# Side-chain changes in a minibinder against a Providencia rettgeri transcriptional regulator

A binding surface made largely of strands poses a problem of mixed chemistry. Nonpolar side chains lie beside charges and backbone polar groups, and a partner must cover the former without leaving the latter buried and unpaired. Here that surface belongs to a transcriptional regulator from Providencia rettgeri, possibly a single domain of it, and the partner is a helical minibinder of 90 residues. All structures, and all gains, losses and ties, are computed rather than measured.

Target: MGILVEDKLTFSSLMKYKIIDGEQFNAGMALFDKVLFKQGVPFPKEPIIVQDGQDYYIVDRQFGEVYDGKWLVKIDGKVSIRELTRMPMQRVRVSGVGMAFDCDLKDLEIIGRVVKGIEDY

Starting binder: SREERERRVEEALFRILQEAKEEPGVTPEELLERLYEVGKGRIARRNFLAVVAQMIPIFGMTIEELAELYERLFGSITEADVELFRRLLQ

This is the structural model for those sequences.
């Protein structure tokens, strides 16, 4: 009893979503072991799990300034994980799925920041 | 707003799923009927089917068994619906 409770002190129950053809479906809850975050790295404030094909991501829905990295975005109603690269004059390059393109940051709907990923090669 | 209402419906459906996990003797037919009563016409069909797919691990069903049950009770399961179940479980 007590050992099982203590062993679960590092787990967090996260909402899980699955992306299918650009649609995001709620897929229930999953347990995630916080020890997989490196010592000294803060745990995300509003984490969710996002599955895209065989790839899994932890996404923090509470984020501040948008900077270079992986993000969960919605483009023309379609949800996807994309690489964003900041450019001058508040523009971004969107890549990682098909042909890369540039747009104004304000025109991009950003759902959250990818803070951890498990990807197949 | 519409998104908020649909979110509340999804939350109710997942609560029903959680309660069913803890209720002895609930059959797949009974649970599916409960989900349908709450969810039909109140969220997008594909989102409703995503909730229904959660029954598979709860009861140890196959996709074929779930599709057959759904067809028997409600009379409308398509090849696209079955493919969605398959993709949701991958």
């Amino acid at each position: 009893m007590g050992i099982l409770v203590e062993d679960k002190l590092t787990f967090s129950s996260l909402m899980k979503y699955k992306i299918i053809d650009g649609e995001q479906f709620n897929a229930g809850m999953a347990l995630f072991d916080k020890v997989l975050f490196k010592q000294g790295v803060p745990f995300p404030k509003e984490p969710i799990i996002v599955q895209d094909g065989q790839d899994y991501y932890i996404v923090d829905r509470q984020f501040g300034e948008v900077y270079d990295g992986k993000w969960l975005v919605k483009i023309d109603g379609k949800v996807s994980i994309r690489e964003l690269t900041r450019m001058p004059m508040q523009r971004v390059r969107v890549s990682g799925v098909g042909m890369a393109f540039d747009c104004d940051l304000k025109d991009l709907e950003i759902i959250g920041r990818v803070v951890k990923g498990i990807e197949d090669y | 707003s519409r998104e908020e209402r649909e979110r509340r419906v999804e939350e109710a459906l997942f609560r029903i799923l959680q309660e069913a996990k803890e209720e002895p003797g609930v059959t797949p037919e009974e649970l599916l009927e409960r989900l349908y009563e709450v969810g039909k016409g109140r969220i997008a069909r594909r989102n409703f089917l995503a909730v229904v797919a959660q029954m598979i691990p709860i009861f140890g069903m196959t996709i074929e068994e779930l599709a057959e049950l759904y067809e028997r009770l409600f009379g409308s399961i398509t090849e696209a619906d079955v493919e969605l179940f398959r993709r949701l479980l991958q």

Each trial changes binder residues in the current lead and is compared with it. The first lead is the starting binder, which cannot be placed reliably on the target.

## Trial 1: Arg46Tyr and Leu89Glu

An aromatic ring replaces Arg46 in helix 3, and an acid replaces Leu89 in helix 5. Neither original residue has assignable contacts. The variant ranks worse and is dropped. Its position on the target is also uncertain, so contacts offer no explanation.

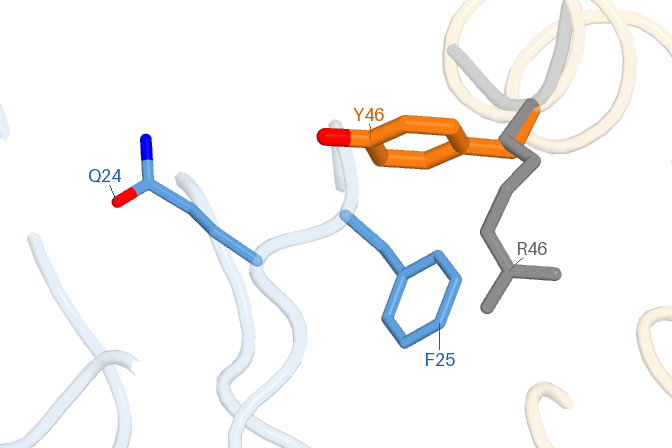
Arg46Tyr in an overlay near target Gln24 and Phe25, with the old side chain gray, the new one orange and target residues blue. Each close-up shows one of several predicted models, with close polar atoms joined by dashes; some don't hold up in repeat predictions, and the text doesn't count them.

## Trial 2: Leu88Glu

Leu88 in helix 5, with no known partner at this stage, becomes negatively charged. The change is predicted to be deleterious and is not kept. The variant has no dependable placement from which to read a cause.

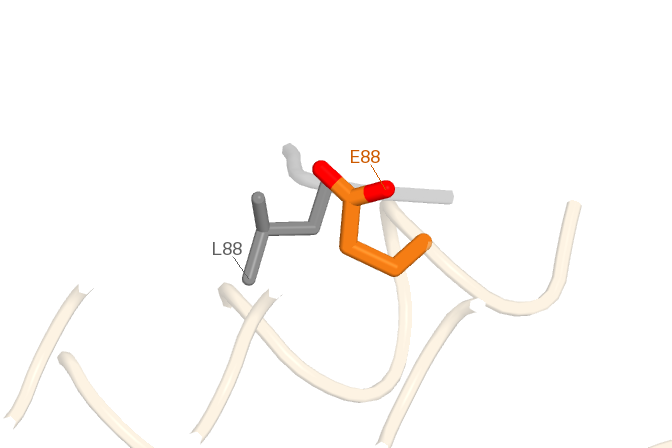
Leu88Glu in an overlay, with no target residue near enough to draw.

## Trial 3: Leu88Val and Leu89Tyr

These adjacent leucines, both without defined contacts, become a smaller branched residue and an aromatic one. The pair is expected to hurt. The binding mode stays unresolved, and the starting binder remains the current lead.

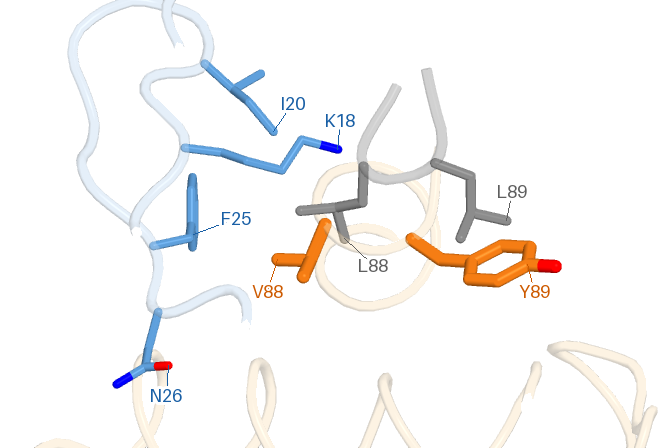
Leu88Val and Leu89Tyr with target Lys18, Ile20, Phe25 and Asn26.

## Trial 4: Asn47Gln

Asn47 in helix 3, which has no assignable partner, keeps its amide but gains a methylene group. The modelled interface improves greatly, and the variant becomes the current lead.

The binder now takes a definite position, with Gln47 hydrogen-bonding to the backbone of target Gln24 and resting against target Phe25. The extra length probably lets the amide reach the strand while the side chain covers part of the ring.

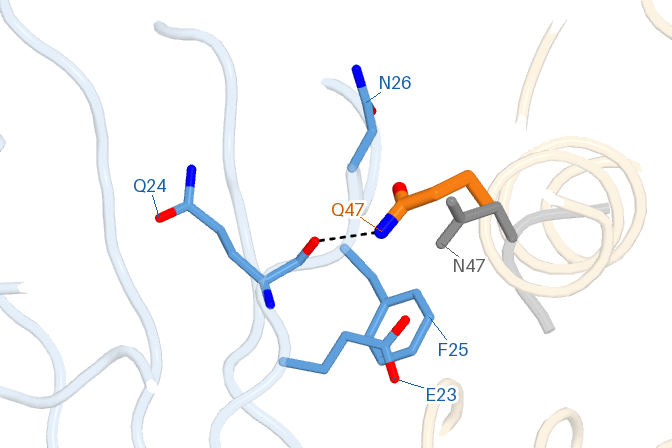
Asn47Gln with target Glu23, Gln24, Phe25 and Asn26.

## Trial 5: Phe14Tyr and Leu88Glu

In the current lead, Phe14 of helix 1 lies against target Met15 and Met29. Leu88 touches target Ile20 and Phe25, and its backbone hydrogen-bonds to target Lys18. With a hydroxyl added at 14 and a charge at 88, predicted binding is much weaker.

The rejected variant has no reliable placement. Putting a carboxylate against a nonpolar patch is a plausible cause, although the tyrosine may contribute.

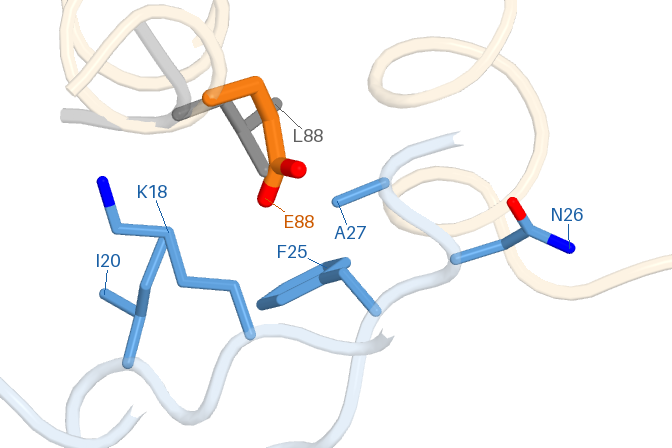
Leu88Glu overlaid on the earlier complex, near target Lys18, Ile20 and Phe25.

## Trial 6: Leu84Phe and Gln90Lys

Leu84 in helix 5 contacts target Phe25, while the terminal Gln90 makes a backbone hydrogen bond to target Lys18. The two changes together are predicted to be about neutral, and the current lead stays.

Phe84 reaches both Ile20 and Phe25 of the target, and Lys90 retains the backbone bond. Elsewhere, binder Arg46 gains a salt bridge to target Asp21, but binder Leu88 loses Phe25. These gains and losses may cancel.

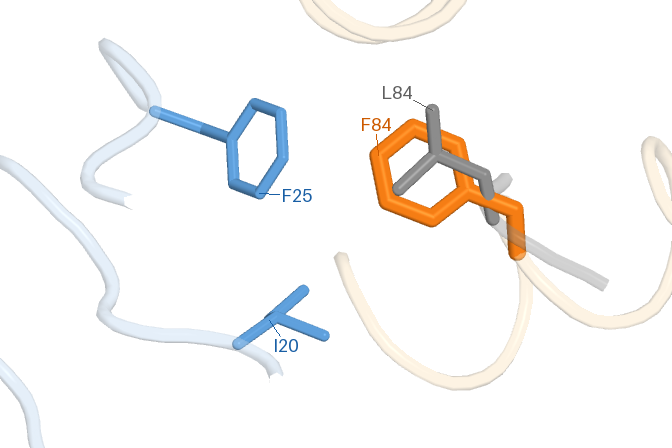
Leu84Phe with target Ile20 and Phe25.

## Trial 7: Phe14Asn and Arg87Phe

A small amide replaces the ring that touches target Met15 and Met29. A ring in turn replaces Arg87 of helix 5, which lies along target Ile20, forms a salt bridge with target Asp21 and bonds through its backbone to target Lys18. The variant ranks far worse and is discarded.

Its binding mode is unresolved. Phenylalanine cannot pair with Asp21, which may account for the loss, but this trial does not separate the two changes.

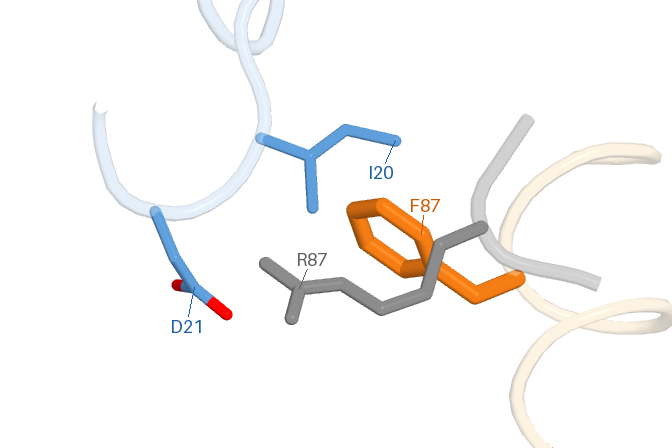
Arg87Phe overlaid on the earlier complex, near target Ile20 and Asp21.

## Trial 8: Arg46Phe and Leu88Phe

Arg46 forms a salt bridge with target Glu23 and leans on target Phe25, the ring that Leu88 touches along with Ile20. When both become phenylalanine, the modelled interface deteriorates sharply, and neither is kept.

The variant cannot be placed with confidence. The pair removes a charge partner for Glu23 and may also crowd Phe25.

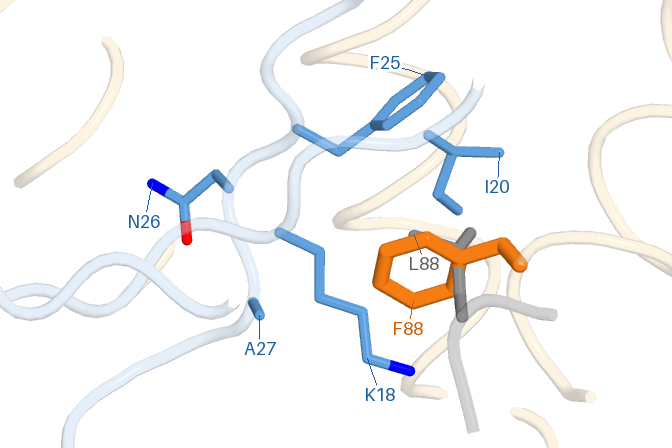
Leu88Phe with target Lys18, Ile20 and Phe25.

## Trial 9: Arg46Asn

Here Arg46 alone, the partner of target Glu23 and Phe25, becomes a short neutral amide. This is predicted to be strongly deleterious, so arginine stays.

No definite binding mode survives. The single change isolates position 46, which appears to need arginine's charge, its reach or both.

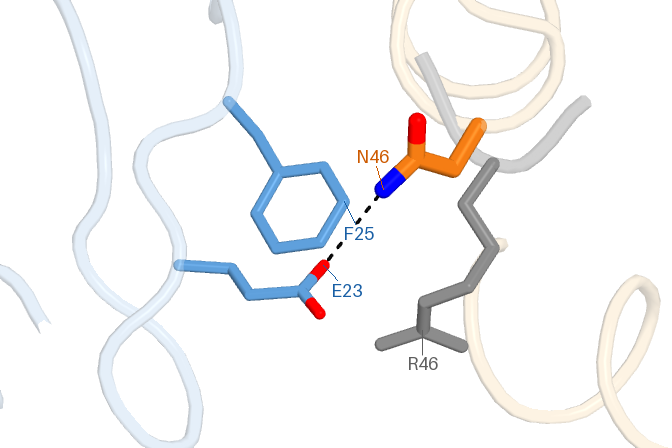
Arg46Asn with target Glu23 and Phe25.

## Trial 10: Arg7Tyr and Phe14Asn

Both changes fall in helix 1, where Arg7 has no consistent target partner and Phe14 contacts target Met15 and Met29. Predicted binding is much stronger, and both pass into the current lead.

Tyr7 settles against target Met15 and Arg61. Asn14 hydrogen-bonds to target Asn26 and the Gly28 backbone while touching Gly28 and Met29. Binder Glu10 gains a hydrogen bond to target Tyr17, and binder Glu11 and Val51 now meet target Met15 and Asn26, respectively. The tyrosine seems to take over covering Met15 while the amide satisfies polar groups on the strand, though the credit belongs to the pair. Asn14 also appears in trial 7, which suggests that Arg87Phe is the problem there or that Asn14 needs Tyr7.

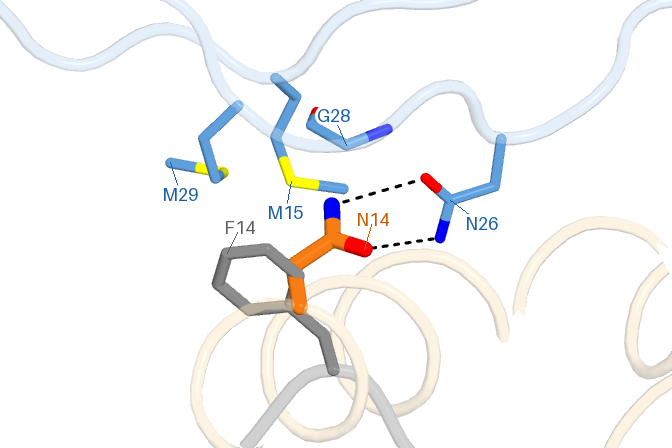
Phe14Asn with target Met15, Asn26, Gly28 and Met29.

## Trial 11: Glu10Lys and Leu89Arg

Positive charges replace Glu10, which hydrogen-bonds to target Tyr17, and Leu89, which has no regular contact. The combination is expected to hurt badly and is dropped.

The variant has no dependable placement. Lysine cannot accept a hydrogen bond from the tyrosine hydroxyl as glutamate can, making position 10 the likelier cause, but Arg89 is not excluded.

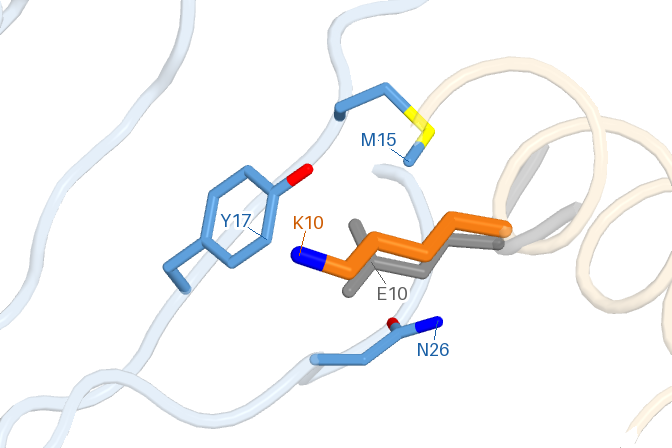
Glu10Lys overlaid on the earlier complex, near target Met15, Tyr17 and Asn26.

## Trial 12: Leu84Phe

Leu84, still in contact with target Phe25, is now enlarged on its own. The variant ranks far worse, and leucine is retained.

Its position on the target becomes uncertain. The same change is tolerated in trial 6, so size alone is not the explanation. Its effect may depend on the altered helix 1 or on the presence of Lys90.

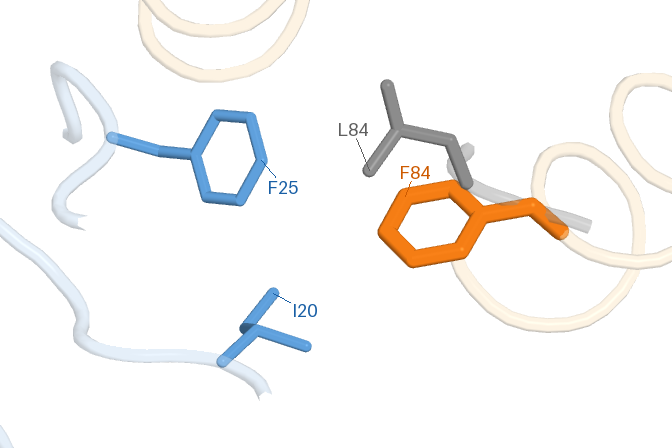
Leu84Phe overlaid on the earlier complex, near target Ile20 and Phe25.

## Trial 13: Tyr7Val and Val51Leu

Tyr7, against target Met15 and Arg61, shrinks, while Val51 in helix 3, against target Asn26, grows. The modelled interface deteriorates, and the current lead stands.

Val7 has no lasting contact, whereas Leu51 still touches Asn26. Binder Glu10 loses its bond to target Tyr17, and binder Asn14 and Gln54 lose theirs to the target Gly28 backbone. Either change could be shifting the helices enough to disturb these bonds.

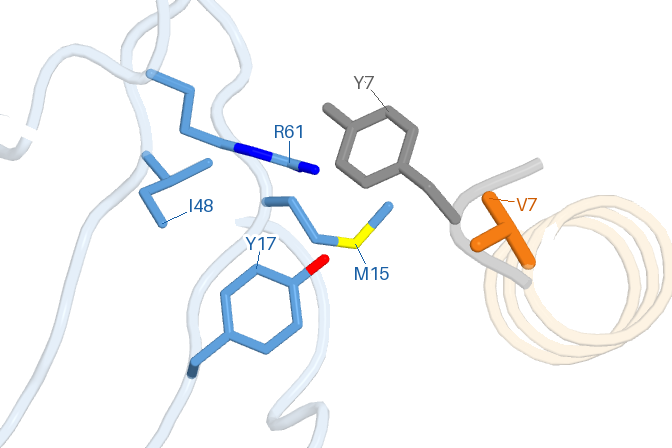
Tyr7Val with target Met15, Tyr17, Ile48 and Arg61.

## Trial 14: Arg46Tyr and Gln54Phe

Aromatic rings replace two helix 3 residues: Arg46, which engages target Glu23 and Phe25, and Gln54, which touches target Ala27 and hydrogen-bonds to the Gly28 backbone. Predicted binding is weaker, and the pair is set aside.

Tyr46 keeps Phe25, and Phe54 lies over Ala27 and Gly28, but the salt bridge and hydrogen bond disappear. Binder Arg87 and Leu88 also lose target Ile20. Nonpolar contact apparently fails to make up for the missing interactions.

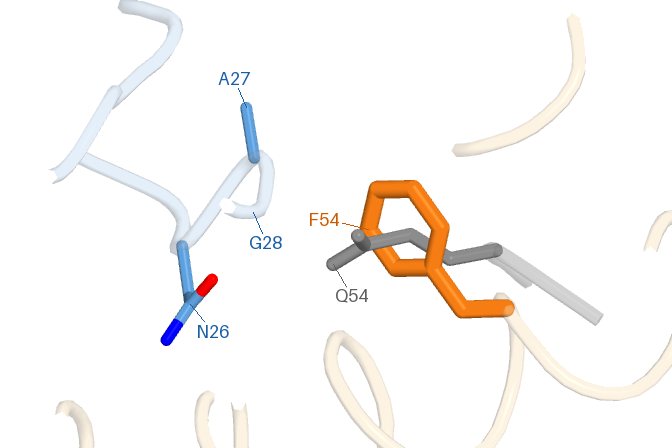
Gln54Phe with target Asn26, Ala27 and Gly28.

## Trial 15: Asn14Gly and Arg87Lys

Asn14 gives up the side chain that bonds to target Asn26 and Gly28. Arg87, the partner of target Lys18, Ile20 and Asp21, becomes a different cation. The variant ranks much worse and is not carried forward.

Gly14 only grazes target Met29. Lys87 preserves the Ile20 contact and Asp21 salt bridge, though not the backbone bond to Lys18. The missing amide is probably the larger loss, and glycine may also loosen the helix.

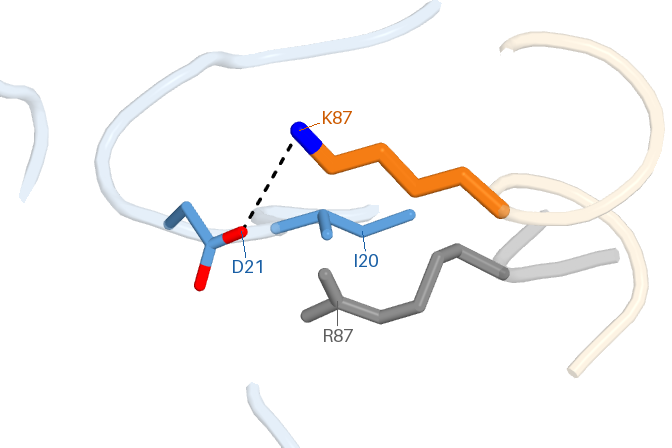
Arg87Lys with target Ile20 and Asp21.

## Trial 16: Tyr7His and Asn14Gly

A smaller, more polar ring replaces Tyr7 at target Met15 and Arg61, and glycine again replaces Asn14 at target Asn26, Gly28 and Met29. The result is predicted to be highly deleterious, leaving the current lead in place.

His7 hydrogen-bonds to Arg61 but no longer covers Met15, and Gly14 holds no contact. Both glycine variants suffer heavily, which points to the value of Asn14, although each has a second change.

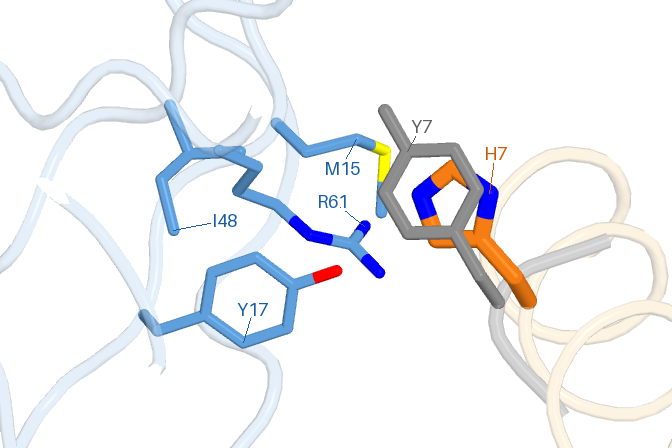
Tyr7His with target Met15, Tyr17, Ile48 and Arg61.

## Trial 17: Val51Thr and Glu71Ser

Val51, against target Asn26, exchanges a methyl for a hydroxyl. Glu71 in helix 4, with no regular target contact, becomes serine. The pair is predicted to be beneficial and enters the current lead.

Thr51 hydrogen-bonds to Asn26, which binder Glu10 now also touches, while Ser71 stays uninvolved. Threonine likely helps by giving the amide a polar partner with little change in shape, though an indirect effect of Ser71 remains possible.

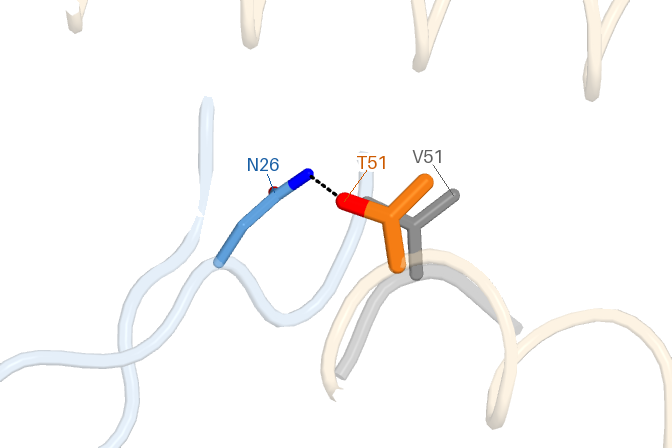
Val51Thr with target Asn26.

## Trial 18: Tyr7Arg and Leu73Met

Tyr7, lying against target Met15 and Arg61, reverts to arginine. Leu73 in helix 4, which has no consistent target partner, becomes methionine. These changes are expected to hurt and are not adopted.

Arg7 touches Arg61, bringing like charges together, and leaves Met15. Met73 gains no partner. Binder Glu4 loses its salt bridge to Arg61, and binder Glu10 its bond to target Tyr17. Repulsion and the loss of the ring are the likely causes.

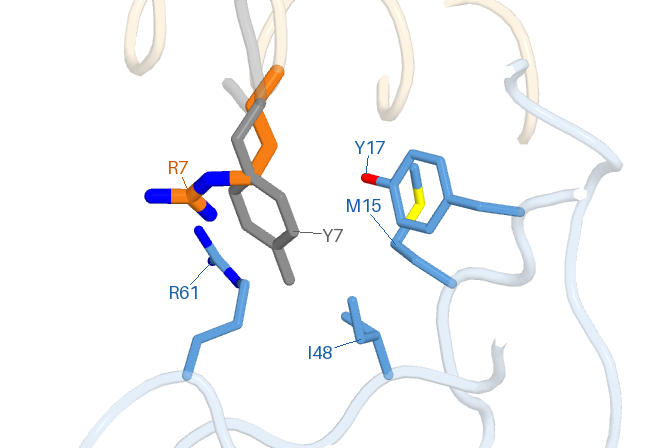
Tyr7Arg with target Met15, Tyr17, Ile48 and Arg61.

## The resulting design and what the site favors

The best design comes from trial 17 and carries Arg7Tyr, Phe14Asn, Asn47Gln, Val51Thr and Glu71Ser. It ranks far better than the start and has a confidently modelled interface.

Final binder: SREEREYRVEEALNRILQEAKEEPGVTPEELLERLYEVGKGRIARRQFLATVAQMIPIFGMTIEELAELYSRLFGSITEADVELFRRLLQ

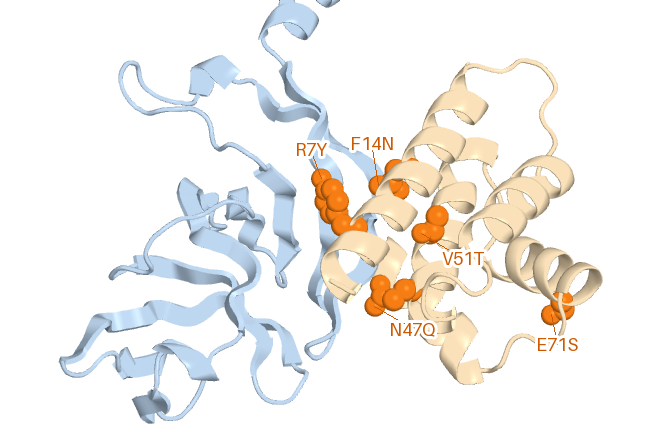
The final complex, with the target pale blue, the binder pale orange and side chains that differ from the start as orange spheres.

The predictions favor a nonpolar cover for target Phe25 and Ile20, edged with paired charges. Binder Ala50, Leu84 and Leu88 surround Phe25, and Leu88 also reaches Ile20. Long cations at binder positions 46 and 87 lie along this patch and pair with target Glu23 and Asp21, while the backbones of binder Arg87 and Gln90 bond to target Lys18.

Along the target's Gln24 to Gly28 stretch, the predictions favor neutral hydrogen-bonding side chains of suitable length. Binder Gln47 reaches the Gln24 backbone, Asn14 and Gln54 reach the Gly28 backbone, and Asn14 and Thr51 pair with Asn26. In helix 1, they favor tyrosine at 7 over target Met15 and Arg61, supported by Glu4 at Arg61, Glu10 at target Tyr17 and Glu11 at Met15.

The changes to avoid include removing the charge at 46, placing glycine at 14, putting a cation at 7 or 10 or an acid at 88, and exchanging the polar residues at 54 or 87 for phenylalanine. Larger rings at 84 and 88 bring no predicted gain. Most of these preferences rest on paired changes, and the clearest single-change evidence supports Gln47, Arg46 and, with the revised helix 1, Leu84.